# Designing a minibinder for the sulfur carrier protein ThiS

The target was the sulfur carrier protein ThiS from Heliobacteriaceae.

Target sequence: MTVTINGEQVEVATGTTLISYLKEKELPMEGLIIEYNGTIIYQDDWEKIEFIEGDKIEILTFVGGG

Starting binder sequence: SSLKERLLRTVEAFAKEVRKVGRRRGVDISVYEELVEELEEELSGISDDDKEAAKEIIERVAEKYEERLKKTDPFLQALYQTFLDQAFEIIRAN

All structures and binding effects here were computed rather than measured, and they could be mistaken.

## Helix 1 and the target's C-terminal region

With R6M present, the binder's predicted hold on the target stayed about the same. In helix 1, R6 had only brushed target G65 and G66. Methionine still brushed G65, and binder R9 settled against that glycine. So marginal a contact apparently had little need of a charge. The starting design remained the parent, the best design so far and the basis of the next variant.

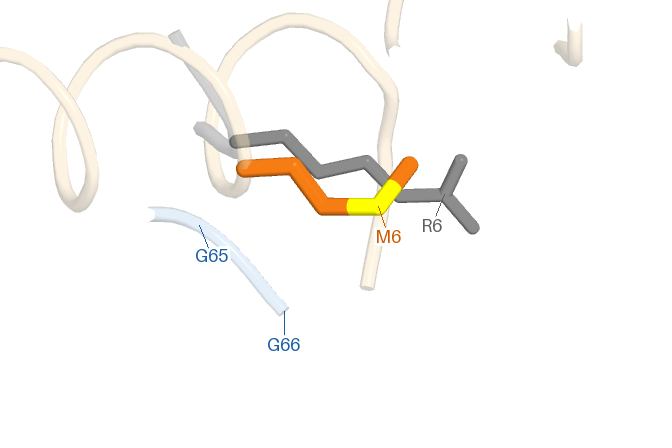
R6M near target G65 and G66, with the old side chain gray, the new one orange and target residues blue. In every panel, a dashed line is a polar contact in that particular model; the text goes by what most predictions agree on, which may be fewer bonds.

For F14A, predicted affinity declined from the parent's. Alanine still touched target F62 from helix 1, as phenylalanine had, but binder L79 and T82 lost their contacts with it. The large ring probably helped organize the surrounding side chains into a pocket for F62.

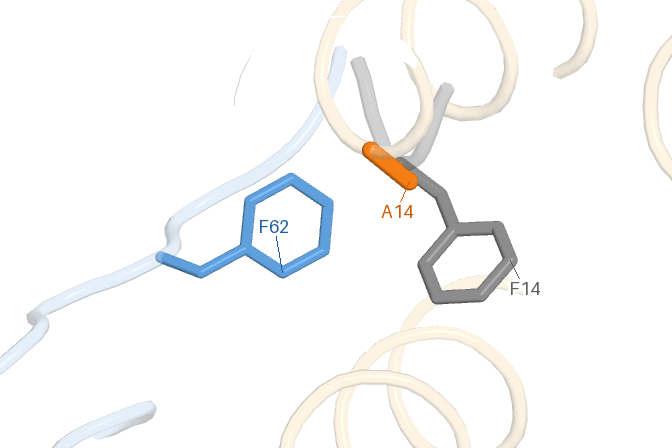
F14A beside target F62.

## Helix 4 and the target's strands

L79K was predicted to weaken binding greatly. In helix 4, L79 had rested against target I33, L60 and F62, and with lysine the complex could not be modelled reliably. Burying a charge among these nonpolar groups would strip it of water without offering a partner, a likely reason for the loss.

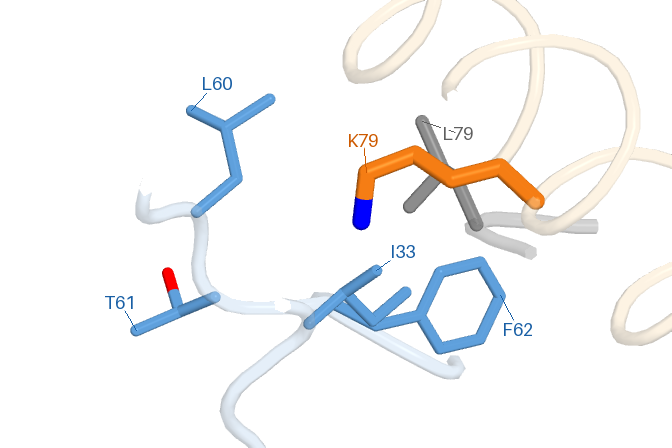
L79K with target I33, L60, T61 and F62.

When the binder underwent F75A, its complex was expected to form far less readily. F75, also in helix 4, had spread across target I33, E35, I40, E58 and L60. The variant had no dependable binding arrangement, presumably because a methyl group could not cover that broad patch.

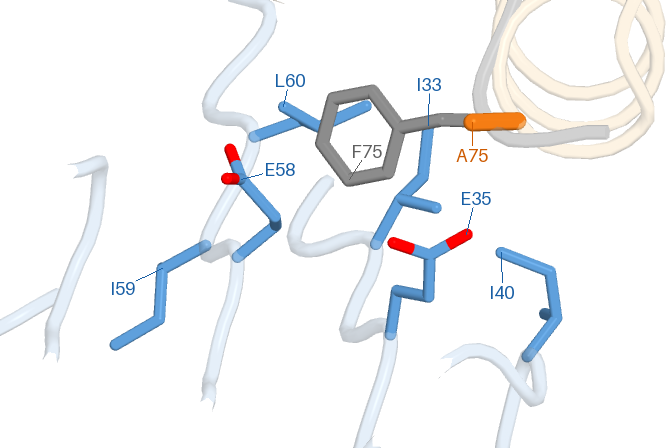
F75A with target I33, E35, I40, E58, I59 and L60.

With F75H in place, the predicted hold loosened greatly, and again the binder's placement was uncertain. Histidine kept an aromatic ring, but a smaller and more polar one. Despite the nearby target glutamates, the site seemed to need hydrophobic bulk.

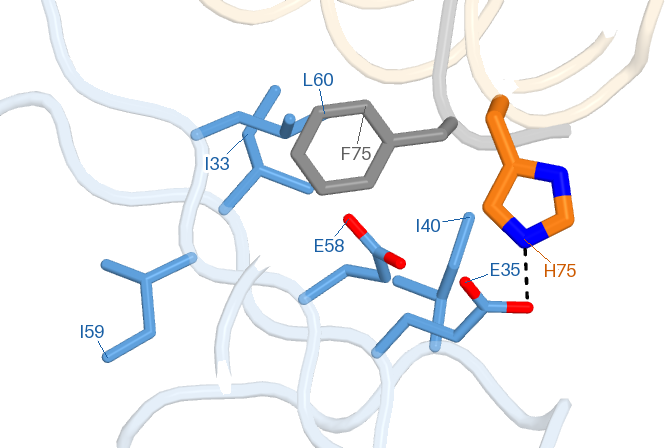
F75H with target I33, E35, I40, E58, I59 and L60.

## The acidic edge and adjoining hydrophobic surface

For R24Y, computed affinity fell below the parent's. R24 in helix 1 had formed a salt bridge with target E58, whereas tyrosine offered it a hydrogen bond. A neutral hydroxyl was probably an incomplete replacement for an opposite charge.

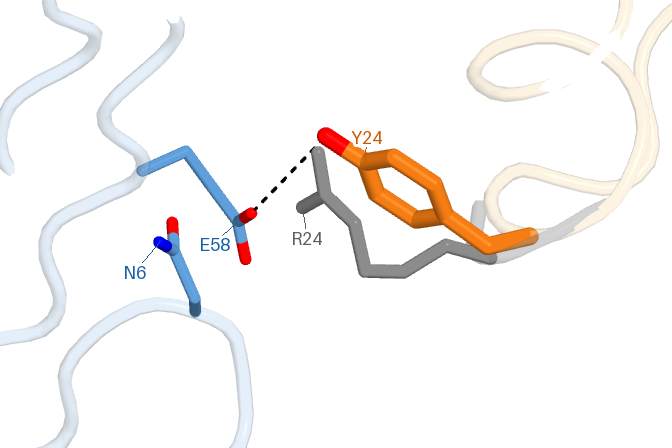
R24Y near target N6 and E58.

L79F was predicted to weaken binding. Phenylalanine kept leucine's contacts with target L60 and F62 but missed I33. Binder V21, R24 and R25 gained contacts, while A13 lost target F62 and F75 lost target I40. The ring seemed to rearrange the interface, so shape mattered here as well as hydrophobicity.

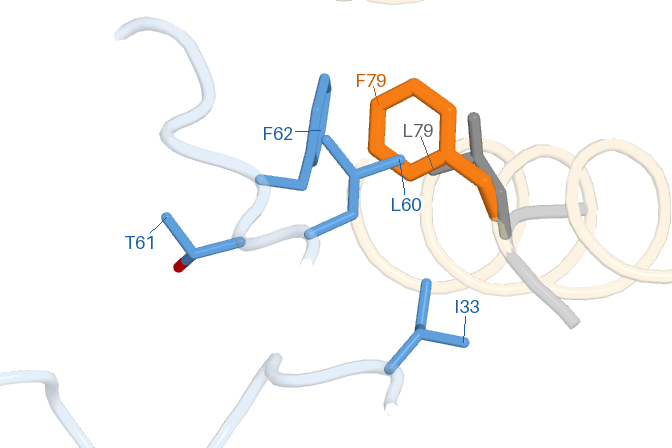
L79F with target I33, L60, T61 and F62.

Once the binder carried A78F, the complex was expected to form much less readily. A78 in helix 4 had sat against target I40, and the variant yielded no trustworthy model of the complex. Alanine probably occupied a gap too narrow for a ring.

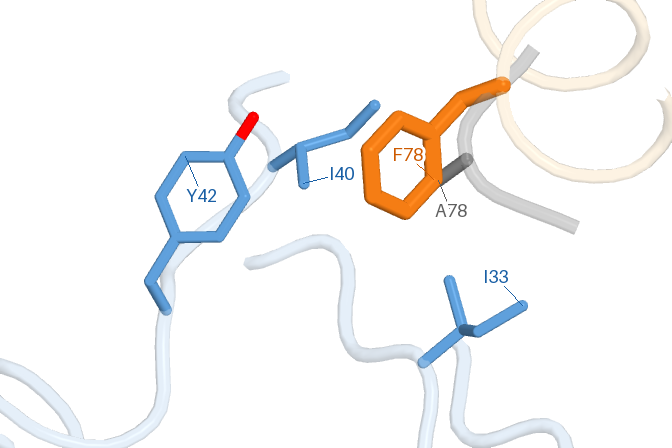
A78F near target I33, I40 and Y42.

## Around target F62 and away from the interface

With F83M present, the predicted hold tightened. Both the old and new side chains lay against target F62 from helix 4, and binder R9 gained a hydrogen bond to the backbone of target G65. Flexible methionine may have fitted around F62 more comfortably, letting the neighboring tail settle. This variant became the parent.

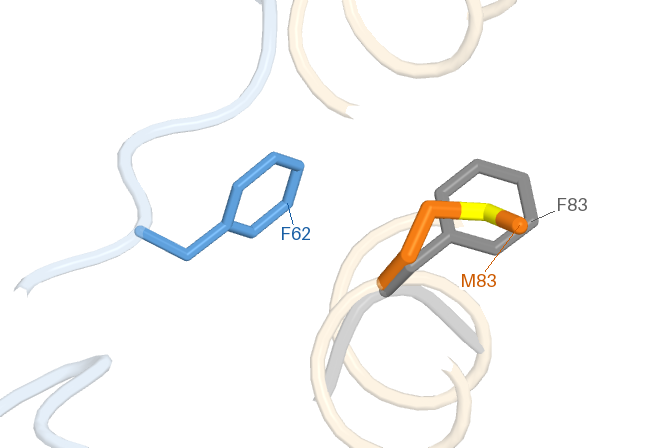
F83M beside target F62.

For G45A, predicted affinity stayed close to that of the new parent. Neither residue at this helix 2 position made a lasting contact with the target. Alanine generally favors helices more than glycine does, but no binding benefit emerged, and it was not retained.

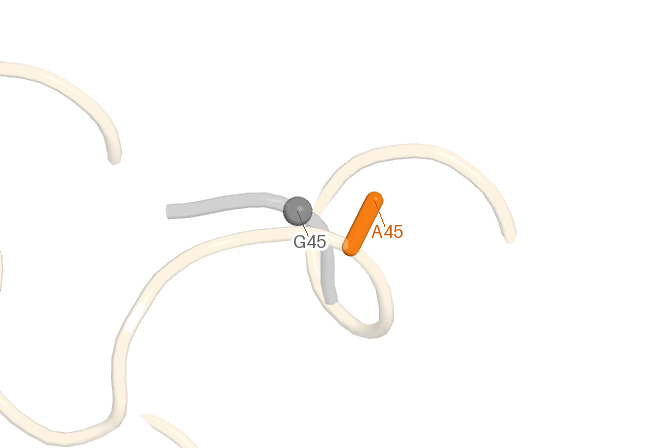
G45A, with no target residue near enough to be drawn.

T82A was predicted to weaken binding sharply. From helix 4, threonine had touched target G31, I33 and F62, while alanine reached only F62. Binder E17 also lost target F62, A78 lost target I40, and Q86 lost its hydrogen bond to the F62 backbone. The small branched side chain apparently filled a space on which several neighbors depended.

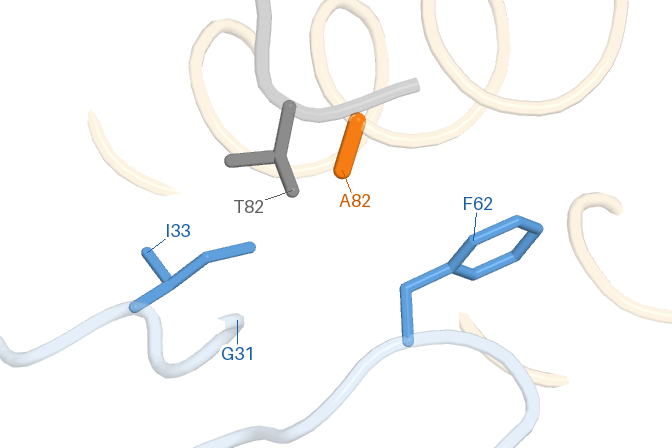
T82A with target G31, I33 and F62.

When the binder underwent L79A, the complex was expected to form less readily. Alanine kept target L60 but gave up I33 and F62. Binder V21 and F75 gained contacts, but T10 and A78 lost packing, and Q86 lost its bond to the target's F62 backbone. Together with the lysine and phenylalanine variants, this suggested a nonpolar site sized for leucine.

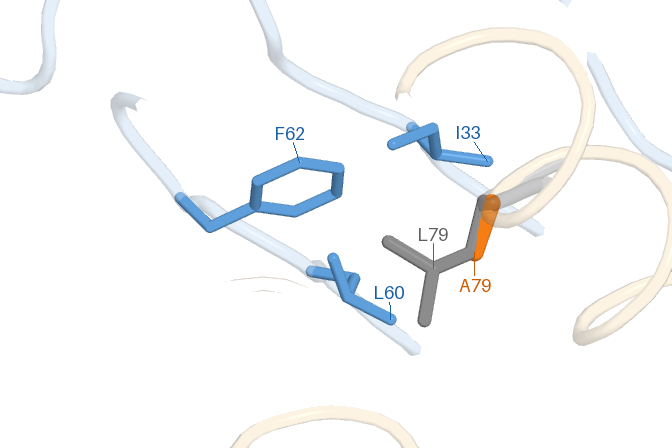
L79A with target I33, L60 and F62.

With A13L in place, the predicted hold was essentially unchanged. Leucine in helix 1 added target G64 to alanine's contact with F62, and binder Q86 touched target V63, but binder R9 lost its hydrogen bond to target G65. These gains and losses may have cancelled, and the parent was kept.

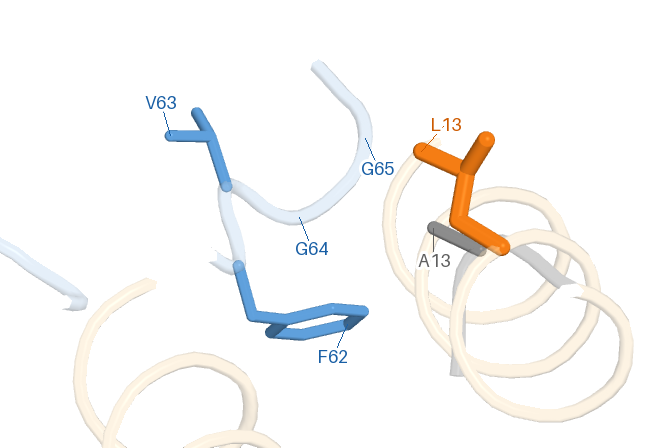
A13L near target F62, V63, G64 and G65.

## The site facing target E35

For R25F, computed affinity dropped far below the parent's. R25 in helix 1 had made a salt bridge with target E35, and with phenylalanine no convincing bound arrangement emerged. Placing a nonpolar ring beside acidic residues probably cost the charge pairing and hindered their hydration.

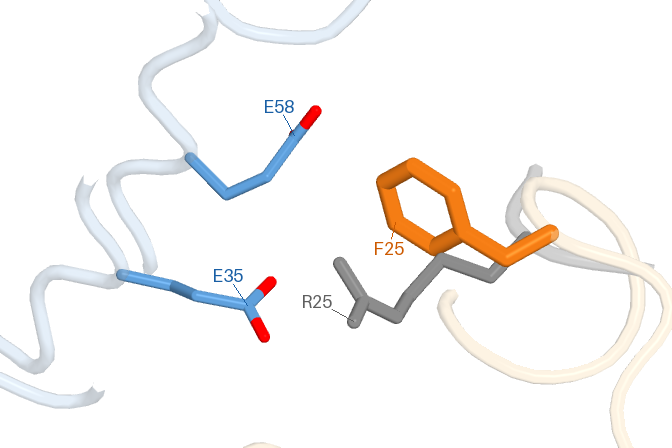
R25F near target E35 and E58.

R25K was predicted to strengthen binding. Lysine preserved arginine's salt bridge with target E35. The other change brought binder loop residue D73 close to that same glutamate, a pairing of like charges that does not explain the gain. Lysine's smaller charged end may simply have fitted better. The substitution joined F83M in the parent.

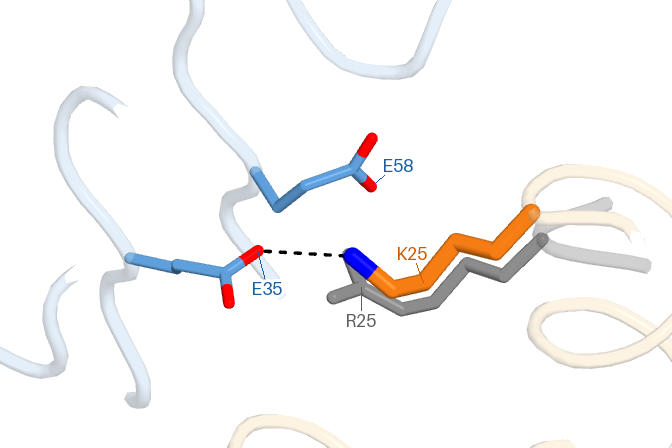
R25K near target E35 and E58.

## The glycine tail and the strand face

Once the binder carried I90K, the complex was expected to form more readily. In helix 4, isoleucine had grazed target G66. Lysine lightly touched G64, G65 and G66, and binder R6 came to rest against G66. A long polar side chain may have suited this exposed stretch of backbone, though such faint contacts leave the cause uncertain. I90K was carried forward.

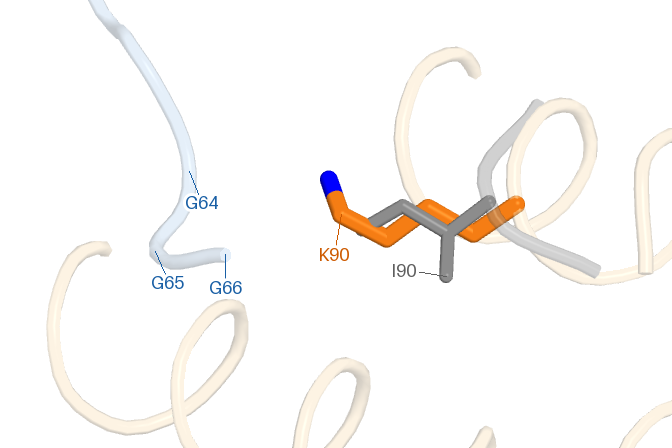
I90K near target G64, G65 and G66.

With F75L present, the predicted hold loosened. Leucine retained target E35, E58 and L60 but lost the ring's contacts with I33, I40 and I59. Binder V21 reached target L60, while binder E17 and L79 lost it, and E17 also lost target F62. Leucine seemed to supply the nonpolar character of phenylalanine without its breadth.

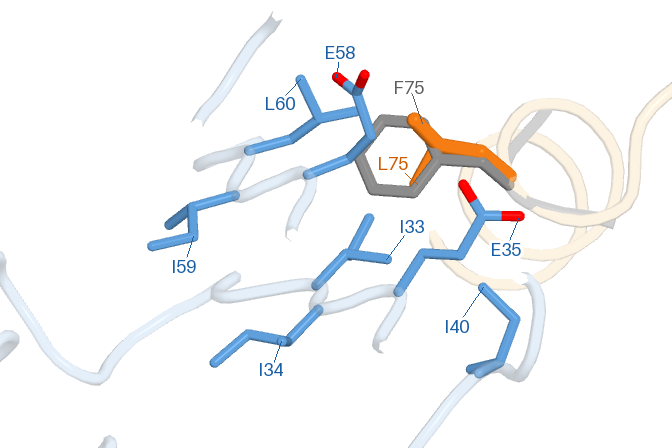
F75L with target I33, I34, E35, I40, E58, I59 and L60.

For R9G, predicted affinity showed no real departure from the parent's. Arginine in helix 1 had leaned on target G65, whereas glycine only grazed G64. This peripheral side chain appeared dispensable, but removing it offered no advantage, so R9 stayed.

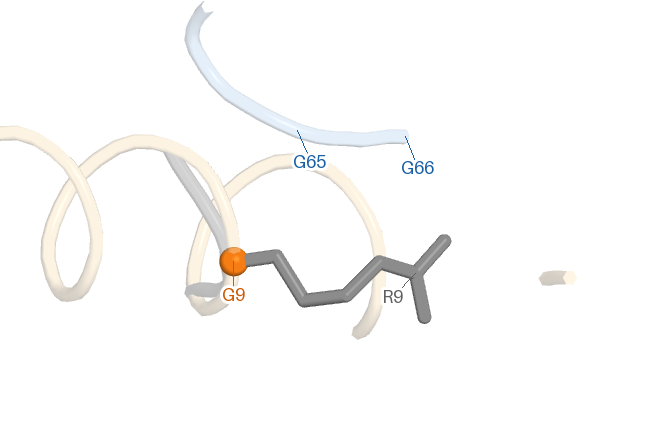
R9G near target G65 and G66.

Q86Y was predicted to weaken binding. From helix 4, glutamine had touched target F62 and hydrogen-bonded to the backbone at F62 and G64. Tyrosine lay against F62, V63 and G64 but kept only the bond to F62. Binder R6 also lost target G66, and T82 lost target I33. The added packing apparently could not replace an amide, which can donate and accept hydrogen bonds along exposed backbone.

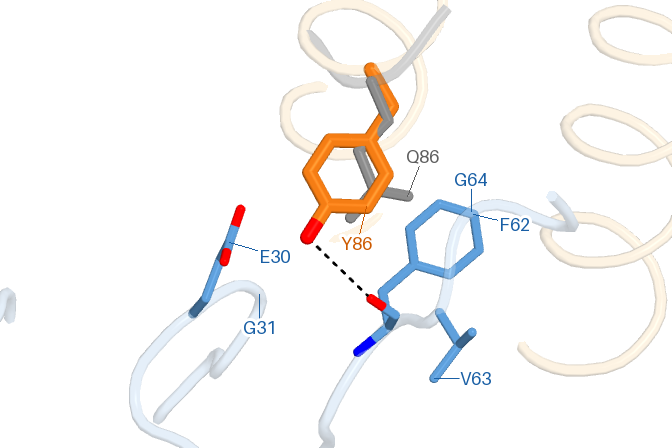
Q86Y with target E30, G31, F62, V63 and G64.

## The whole interface

The best design carried R25K+F83M+I90K. It was predicted to bind far better than the starting design, and its interface was modelled with confidence.

Final binder sequence: SSLKERLLRTVEAFAKEVRKVGRRKGVDISVYEELVEELEEELSGISDDDKEAAKEIIERVAEKYEERLKKTDPFLQALYQTMLDQAFEKIRAN

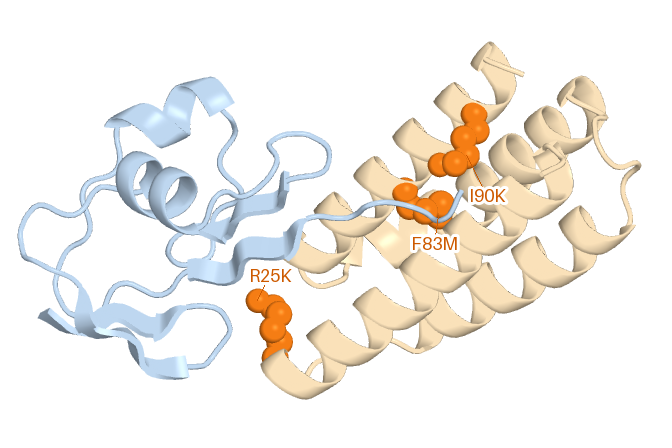
The final complex, with the target pale blue, the binder pale orange and the side chains that differ from the start as orange spheres.

The predictions favored a closely fitted nonpolar surface over target I33, I40, L60 and F62. On the binder, that meant a broad hydrophobic ring at 75, a small residue at 78, leucine at 79 and threonine at 82. Around target F62, they favored a large ring at binder position 14 and flexible methionine at 83.

At the edges, the models preferred positive charges facing the target's glutamates, with binder R24 opposite E58 and K25 opposite E35. Along the target's tail, they favored glutamine at binder position 86 for backbone hydrogen bonds and lysine at 90. Binder positions 6, 9, 13 and 45 tolerated the substitutions tried.

The changes to avoid, according to these predictions, were charge at 79, a polar ring at 75, shrinking 14, 75, 79 or 82, and crowding 78 or 79. Aromatic rings were also disfavored in place of the charged or polar side chains at 24, 25 and 86.